Engineer: The target is a zinc-finger protein from Actinopolyspora.

Target sequence: MTATQTYHYWLPVPDRTGYRWTRHAFRGNRWDGRTAEISVCNIQCAMAQPSELDWFQAPICQECTDILLDEQTP

Starting binder sequence: MSRRERLKERARELARERLEERIGREAAEYYHFEADFVSEKKGYPYLSVRIARYPGAPKPPPEPVPGEVMLFRVVGDDVELIAQ

Structure prediction before any mutation:
Amino acid sequence: MTATQTYHYWLPVPDRTGYRWTRHAFRGNRWDGRTAEISVCNIQCAMAQPSELDWFQAPICQECTDILLDEQTP
Amino acid sequence: MSRRERLKERARELARERLEERIGREAAEYYHFEADFVSEKKGYPYLSVRIARYPGAPKPPPEPVPGEVMLFRVVGDDVELIAQ
């Protein structure tokens, strides 16, 4: 590992309406197909298989990003 | 080319190299890399590179996690990978 890491993965997840998807980070190595999990930014996310378009369009969650950066920035 | 654009290009280059290590150069050509400055902490700027397969691209042989995010710290005139 070229940098200090905690294991995490990113997954586009739908919002409450199901029409807007955002990439949240989650602890662990990889999504195992579970239907819900708590994100790095500590919100309960519904999970489902993203389409290719969901992957292409989904912006990153800024809160997950900041938390992960803080873990690497003492 | 501005310093900001050079740093974004450098981050995209490194992200592509990491993807190529996982899935090979040919498969990696079907992916889009989008770099953005996302934060500044303790004097260091940070970039993200968002990775996604182009919509409509031919089915790739291996299945990487399309749309992963790689995070980089700016150090001097270069970037270093700190999380993926």
């Amino acid at each position: 590992m070229t940098a200090t890491q905690t294991y995490h993965y990113w997954l586009p997840v739908p919002d409450r309406t199901g029409y807007r998807w955002t990439r949240h980070a989650f602890r662990g190595n990889r999504w195992d197909g579970r239907t819900a999990e708590i994100s790095v930014c500590n919100i309960q996310c519904a999970m489902a298989q993203p389409s290719e378009l969901d992957w292409f369009q989904a912006p990153i969650c800024q809160e997950c990003t900041d938390i992960l950066l803080d873990e690497q920035t003492p | 080319m501005s310093r900001r654009e050079r740093l974004k290009e450098r981050a995209r280059e490194l992200a592509r190299e990491r993807l190529e290590e996982r899935i090979g150069r040919e498969a990696a050509e079907y992916y889009h890399f989008e770099a953005d400055f996302v934060s500044e902490k303790k004097g260091y700027p940070y970039l993200s590179v968002r990775i996604a397969r182009y919509p409509g691209a031919p089915k790739p042989p291996p299945e990487p996690v399309p749309g992963e995010v790689m995070l980089f710290r700016v150090v001097g005139d270069d970037v270093e990978l700190i999380a993926q």

Analyst: All structures and binding effects here are predictions rather than measurements, and they may be mistaken.

Engineer: What does I51->D do? The binder's I51, in strand 2, hydrogen-bonds to target R23 through its backbone.

Analyst: Predicted affinity decreases sharply from the starting design. The aspartate keeps that bond and adds a salt bridge to target R23, but binder H32 and A52 lose contact with target F56. The new charge pair probably cannot repay the lost packing around that aromatic ring.

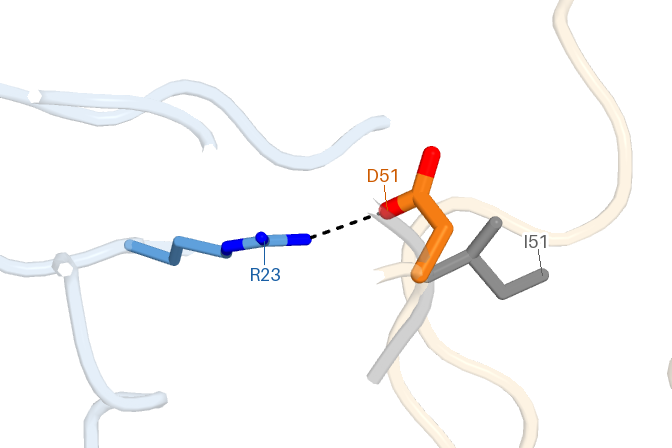
Binder I51->D beside target R23, with the old side chain gray, the new one orange and target residues blue. Here and below, any dashes link polar atoms that lie close in one sampled model; some don't hold up in repeat predictions, and the text doesn't count them.

Engineer: What about E68->I in strand 3 with A83->I in strand 4? Binder E68 grazes target R23 and W55, and A83 just reaches target H8.

Analyst: The pair is predicted to be neutral. Binder I68 makes a backbone hydrogen bond to target R23, and I83 lies against target L68, L69 and Q72. However, binder I82 leaves target L69, and binder Q84 loses its backbone bond to target H8, so the changes may cancel.

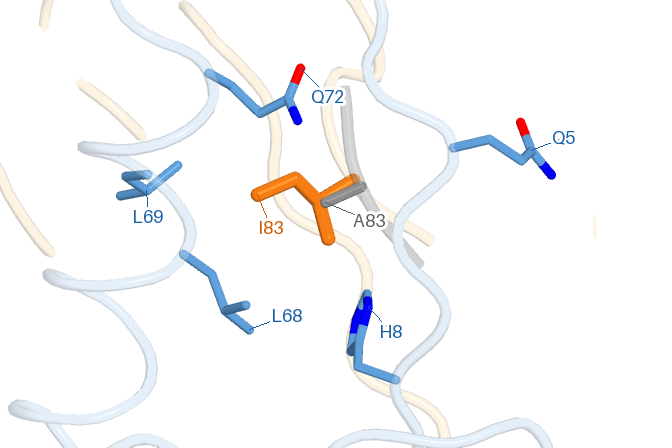
Binder A83->I with target Q5, H8, L68, L69 and Q72.

Engineer: And R50->Y? This strand 2 arginine rests against target I60 and the similarly charged R23, and hydrogen-bonds to the backbone of target F56.

Analyst: It is a large predicted loss. The tyrosine touches target R23, F56 and I60, and hydrogen-bonds to R23 and the backbones of W55, F56 and Q57. Those contacts do not explain the result, though binder I51 loses its backbone bond to target R23, suggesting that the rigid ring displaces the strand.

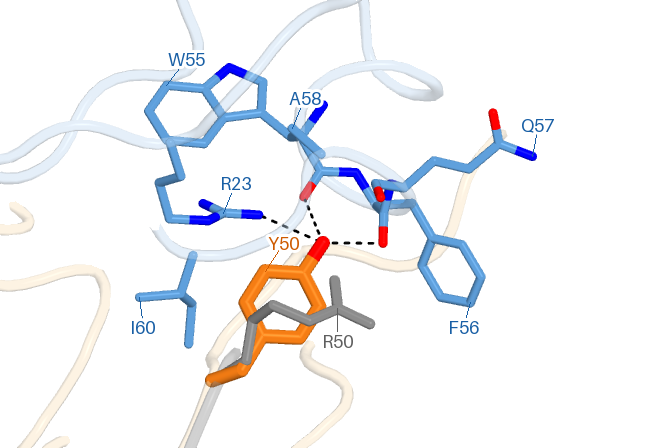
Binder R50->Y among target R23, W55, F56, Q57 and I60.

Engineer: Binder Y46, also in strand 2, leans on target L69 and hydrogen-bonds to target T73. How does Y46->R fare?

Analyst: It underperforms badly in silico. Arginine still reaches target L69 but makes no bond to T73. Binder S39 also loses its bond to target D66, and binder K41 its packing against target L69 and D70. The tyrosine probably helps seat this whole region on the target helix.

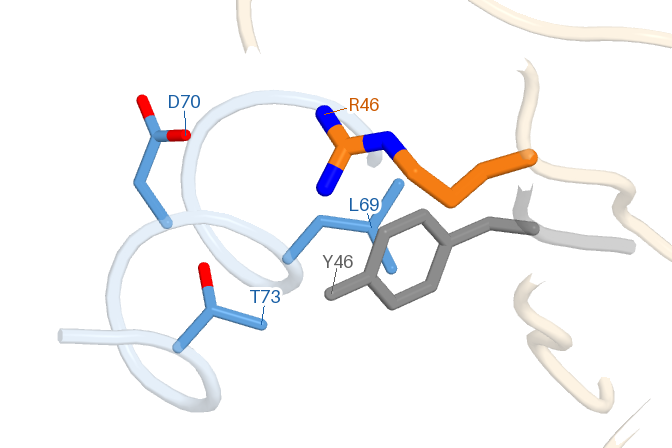
Binder Y46->R near target L69, D70 and T73.

Engineer: In strand 1, binder S39 hydrogen-bonds to target D66. What happens with S39->K?

Analyst: The substitution is predicted to be strongly deleterious. Lysine forms a salt bridge with target D66, and another appears between binder E63 and target R30, yet binder V38 loses its backbone bond to target Q62. A short serine may let the strand approach more closely than a long lysine allows.

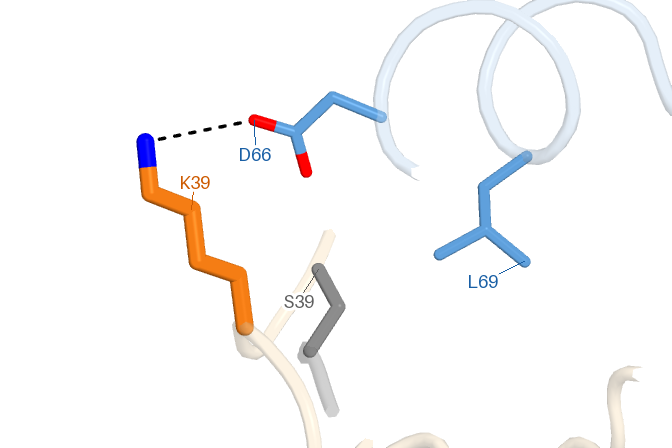
Binder S39->K with target D66 and L69.

Engineer: What does A83->L do alone, replacing the binder alanine that brushes target H8?

Analyst: Predicted affinity increases, and this variant becomes the best design so far. Leucine settles against target H8, L68 and Q72, apparently covering surface that alanine is too small to reach. Unlike the earlier variant with isoleucine here, it costs no neighbouring contacts. Side-chain shape may matter, although that variant also changes binder position 68.

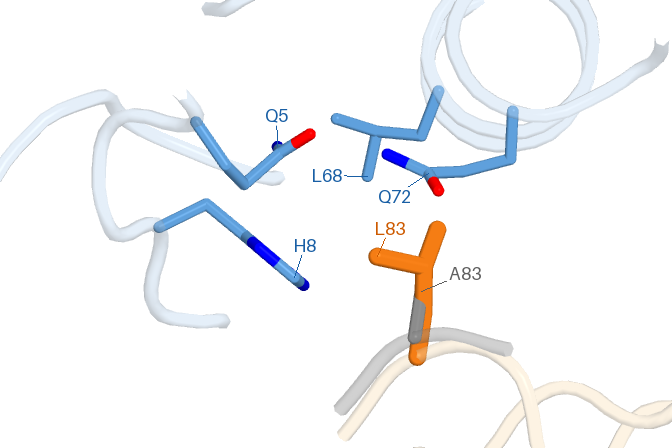
Binder A83->L with target Q5, H8, L68 and Q72.

Engineer: With L83 carried forward, what about Y54->K? That binder loop tyrosine sits against target F56.

Analyst: This is a predicted loss. Lysine finds no lasting partner on the target. The likely cost is the aromatic contact, since a flexible, charged side chain is a poor cover for a phenylalanine ring.

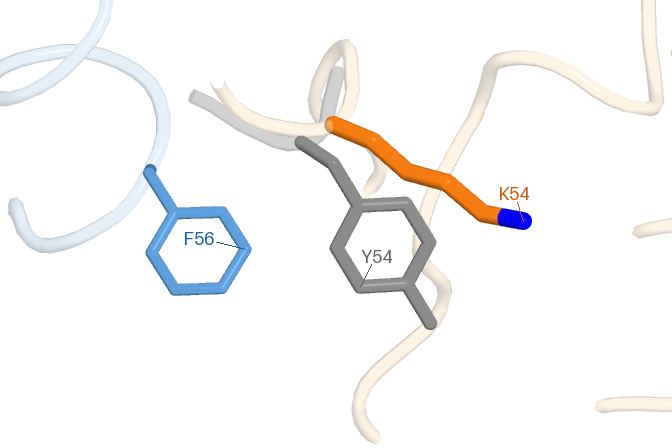
Binder Y54->K beside target F56.

Engineer: Suppose K42->F comes with V69->L. Binder K42, in a loop, touches target T73 and hydrogen-bonds to the backbone of target P74. Binder V69, in strand 3, meets target W10 and I60.

Analyst: The variant underperforms in silico. Both new residues keep the packing partners, but phenylalanine cannot make the bond to target P74, and binder K41 loses a salt bridge to target D66. These polar losses are a plausible cause, though the leucine's share cannot be separated.

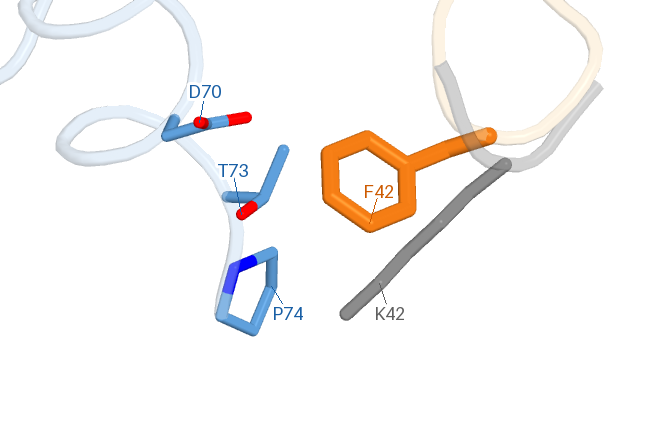
Binder K42->F near target D70, T73 and P74.

Engineer: How about L71->H with L83->F? Binder L71, in strand 3, contacts target T65 and L69, while L83 covers target H8, L68 and Q72.

Analyst: Predicted affinity falls steeply. The phenylalanine retains those partners and adds target L69, but the histidine only skims target W10, T65 and L69. Binder K41 also loses its salt bridge to target D66. A polar ring probably suits this largely nonpolar patch poorly, though the bulkier F83 could contribute.

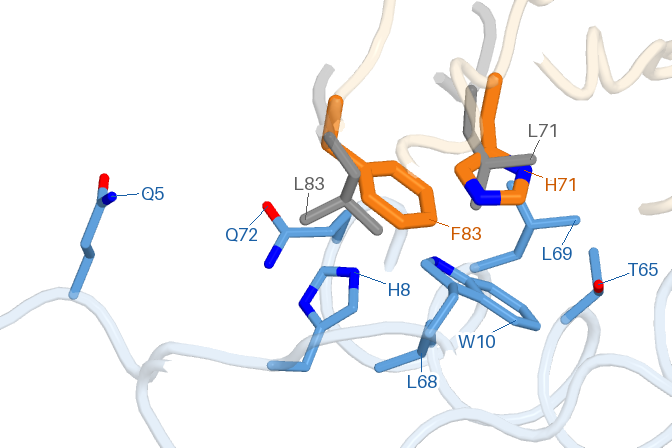
Binder L71->H and L83->F with target H8, W10, T65, L68, L69 and Q72.

Engineer: What of R50->L with V65->I? Binder R50 contacts target R23, I60 and the F56 backbone, and the binder's loop residue V65 has no stable partner.

Analyst: Together they are predicted to be beneficial, and both join the best design so far. Binder L50 lies against target R23, while I65 still makes no persistent contact. Leucine plausibly relieves repulsion between the arginines. Tyrosine removes that charge too, so a modest size seems important as well, but this pair does not isolate the leucine's effect.

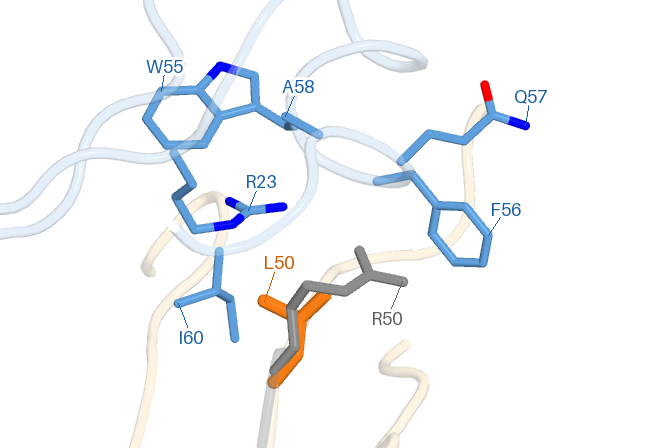
Binder R50->L among target R23, W55, F56 and I60.

Engineer: From there, what do L50->I and I82->Y do? Binder L50 touches target R23. Binder I82, in strand 4, touches target Q72 and shares a backbone hydrogen bond with target T4.

Analyst: Predicted affinity is essentially unchanged, so neither is kept. Isoleucine only grazes target R23, A58 and I60. Tyrosine meets target L69 and Q72 and hydrogen-bonds to T73, but the T4 bond disappears, as does binder R73's bond to the target Q72 backbone. Gains and losses may balance.

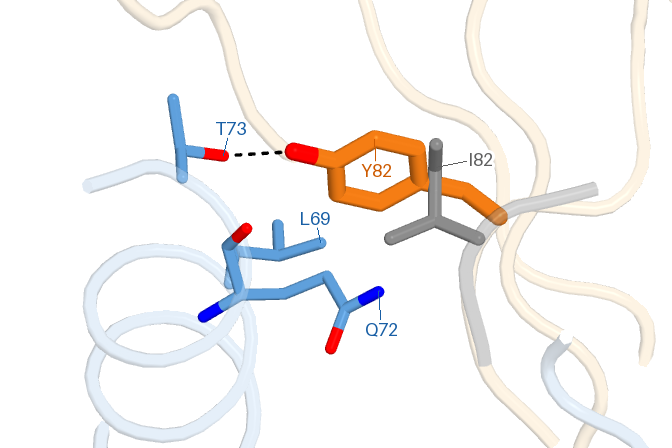
Binder I82->Y with target L69, Q72 and T73.

Engineer: And V69->I with I82->V? Binder V69 sits against target W10 and I60, and I82 has its contacts with target T4 and Q72.

Analyst: That combination is predicted to be deleterious. Binder I69 keeps its partners and adds target R23, but V82 makes only glancing contacts, and binder R73 again loses its bond to target Q72. Shortening residue 82 may loosen this edge, although crowding at binder position 69 is also possible.

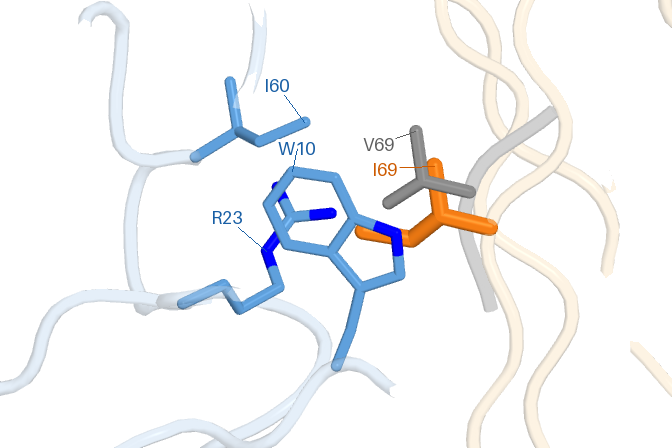
Binder V69->I with target W10, R23 and I60.

Engineer: Binder R53, in strand 2, forms a salt bridge with target E52, and L83 now contacts target T6, H8, L68 and Q72. What follows from R53->Y plus L83->M?

Analyst: A large predicted loss follows. Tyrosine hardly reaches target E52, and methionine trades target T6 for L69. Despite some new packing elsewhere, binder L71 slips off target T65 and binder I82 off target Q72. The missing charge, a shifted fit along the target helix, or both could be responsible.

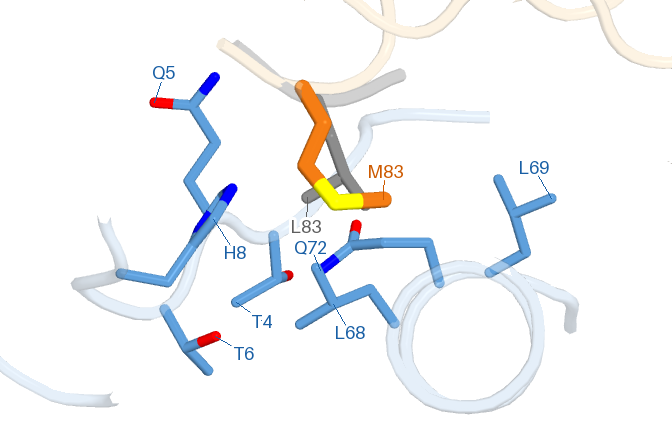
Binder L83->M with target T6, H8, L68, L69 and Q72.

Engineer: What about R73->H? This strand 3 arginine hydrogen-bonds to the backbone of target Q72.

Analyst: Predicted affinity decreases greatly. Histidine holds no steady contact, and nearby packing is lost between binder K41 and target L69, binder K42 and target T73, and binder I82 and target Q72. Histidine is probably too short to reach the backbone and secure the end of the target helix.

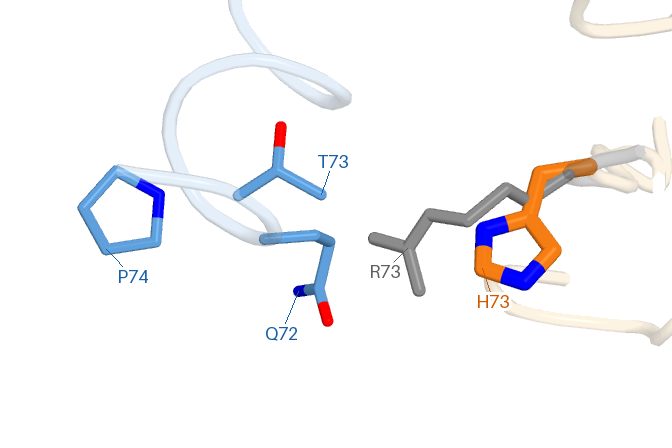
Binder R73->H near target Q72, T73 and P74.

Engineer: How does Y46->L compare, given the binder tyrosine's contact with target L69 and its bond to target T73?

Analyst: It underperforms the best design so far by a wide margin in silico. Leucine merely brushes target T65 and L69. As with arginine here, binder S39 loses its bond to target D66 and binder K41 leaves target L69. Both results suggest that the site needs a ring for packing together with a hydroxyl at its tip.

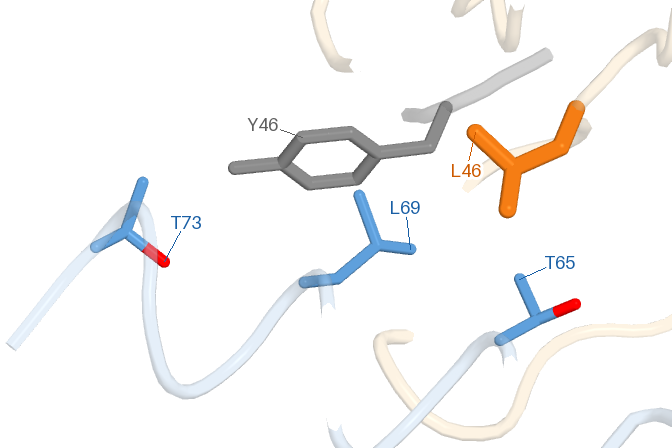
Binder Y46->L with target T65, L69 and T73.

Engineer: What if P55->L accompanies I82->Y? The binder's loop proline rests on target F56, and I82 contacts target T4 and Q72.

Analyst: The pair is predicted to be highly deleterious. Leucine moves to target E52 and L53, and binder Y54 also leaves target F56. The new tyrosine hydrogen-bonds to target Q72 and T73, while binder R73 and L83 lose their hold on Q72. Since I82->Y also appears in a neutral variant, suspicion falls on losing the proline, whose rigidity may shape the loop, but neither substitution is isolated.

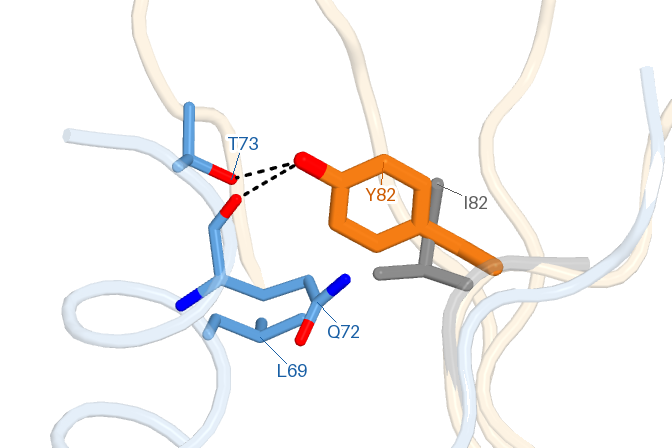
Binder I82->Y beside target L69, Q72 and T73.

Engineer: And R53->K with E68->M? Binder R53 pairs with target E52, while binder E68 currently has no regular target contact.

Analyst: This variant outperforms the best design so far in silico, and both substitutions are kept. Lysine gives up the salt bridge and only grazes target F56, methionine has no lasting partner, and binder V38 gains contact with target T65. These contacts do not clearly explain the gain or show which substitution supplies it.

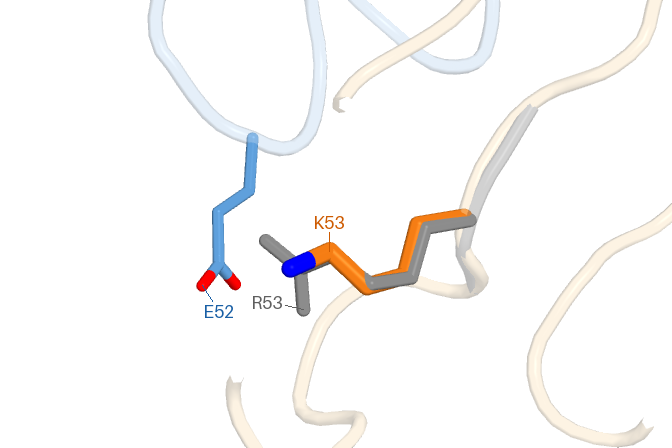
Binder R53->K with target E52.

Engineer: Which design is best overall?

Analyst: That last variant, which carries R50->L, R53->K, V65->I, E68->M and A83->L. Its predicted gain over the starting design is large, and its interface is modelled with confidence.

Final binder sequence: MSRRERLKERARELARERLEERIGREAAEYYHFEADFVSEKKGYPYLSVLIAKYPGAPKPPPEPIPGMVMLFRVVGDDVELILQ

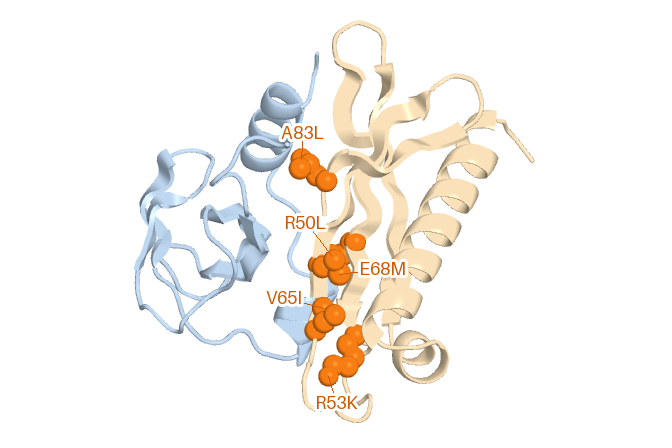
The whole final complex, with the target pale blue, the binder pale orange and side chains that differ from the start as orange spheres.

Engineer: What does this target want from a binder?

Analyst: Along the target's last helix, the predictions favor nonpolar packing bordered by well-placed hydrogen bonds. Binder L71 covers target T65 and L69, and a leucine at binder position 83 covers target H8, L68 and Q72. Around them, the favored binder residues are a small S39 for target D66, a positive K41 for target D66 and D70, an aromatic Y46 for target L69 and T73, and the long donors K42 and R73 for the target backbone.

Elsewhere, they favor keeping target F56 surrounded by binder H32, A52, Y54 and P55, with binder V69 against target W10 and I60. Beside target R23, a medium-sized, uncharged residue at binder position 50 appears preferable. The evidence for binder positions 42, 50, 55, 69 and 71 rests partly or wholly on paired substitutions, so it is less certain.

The predictions argue against an aspartate at binder position 51, a lysine at 39 or 54, a tyrosine at 50, a histidine at 73, and arginine or leucine in place of Y46. An added salt bridge or hydrogen bond tends not to pay here when it disturbs existing backbone bonds or the packing around target F56.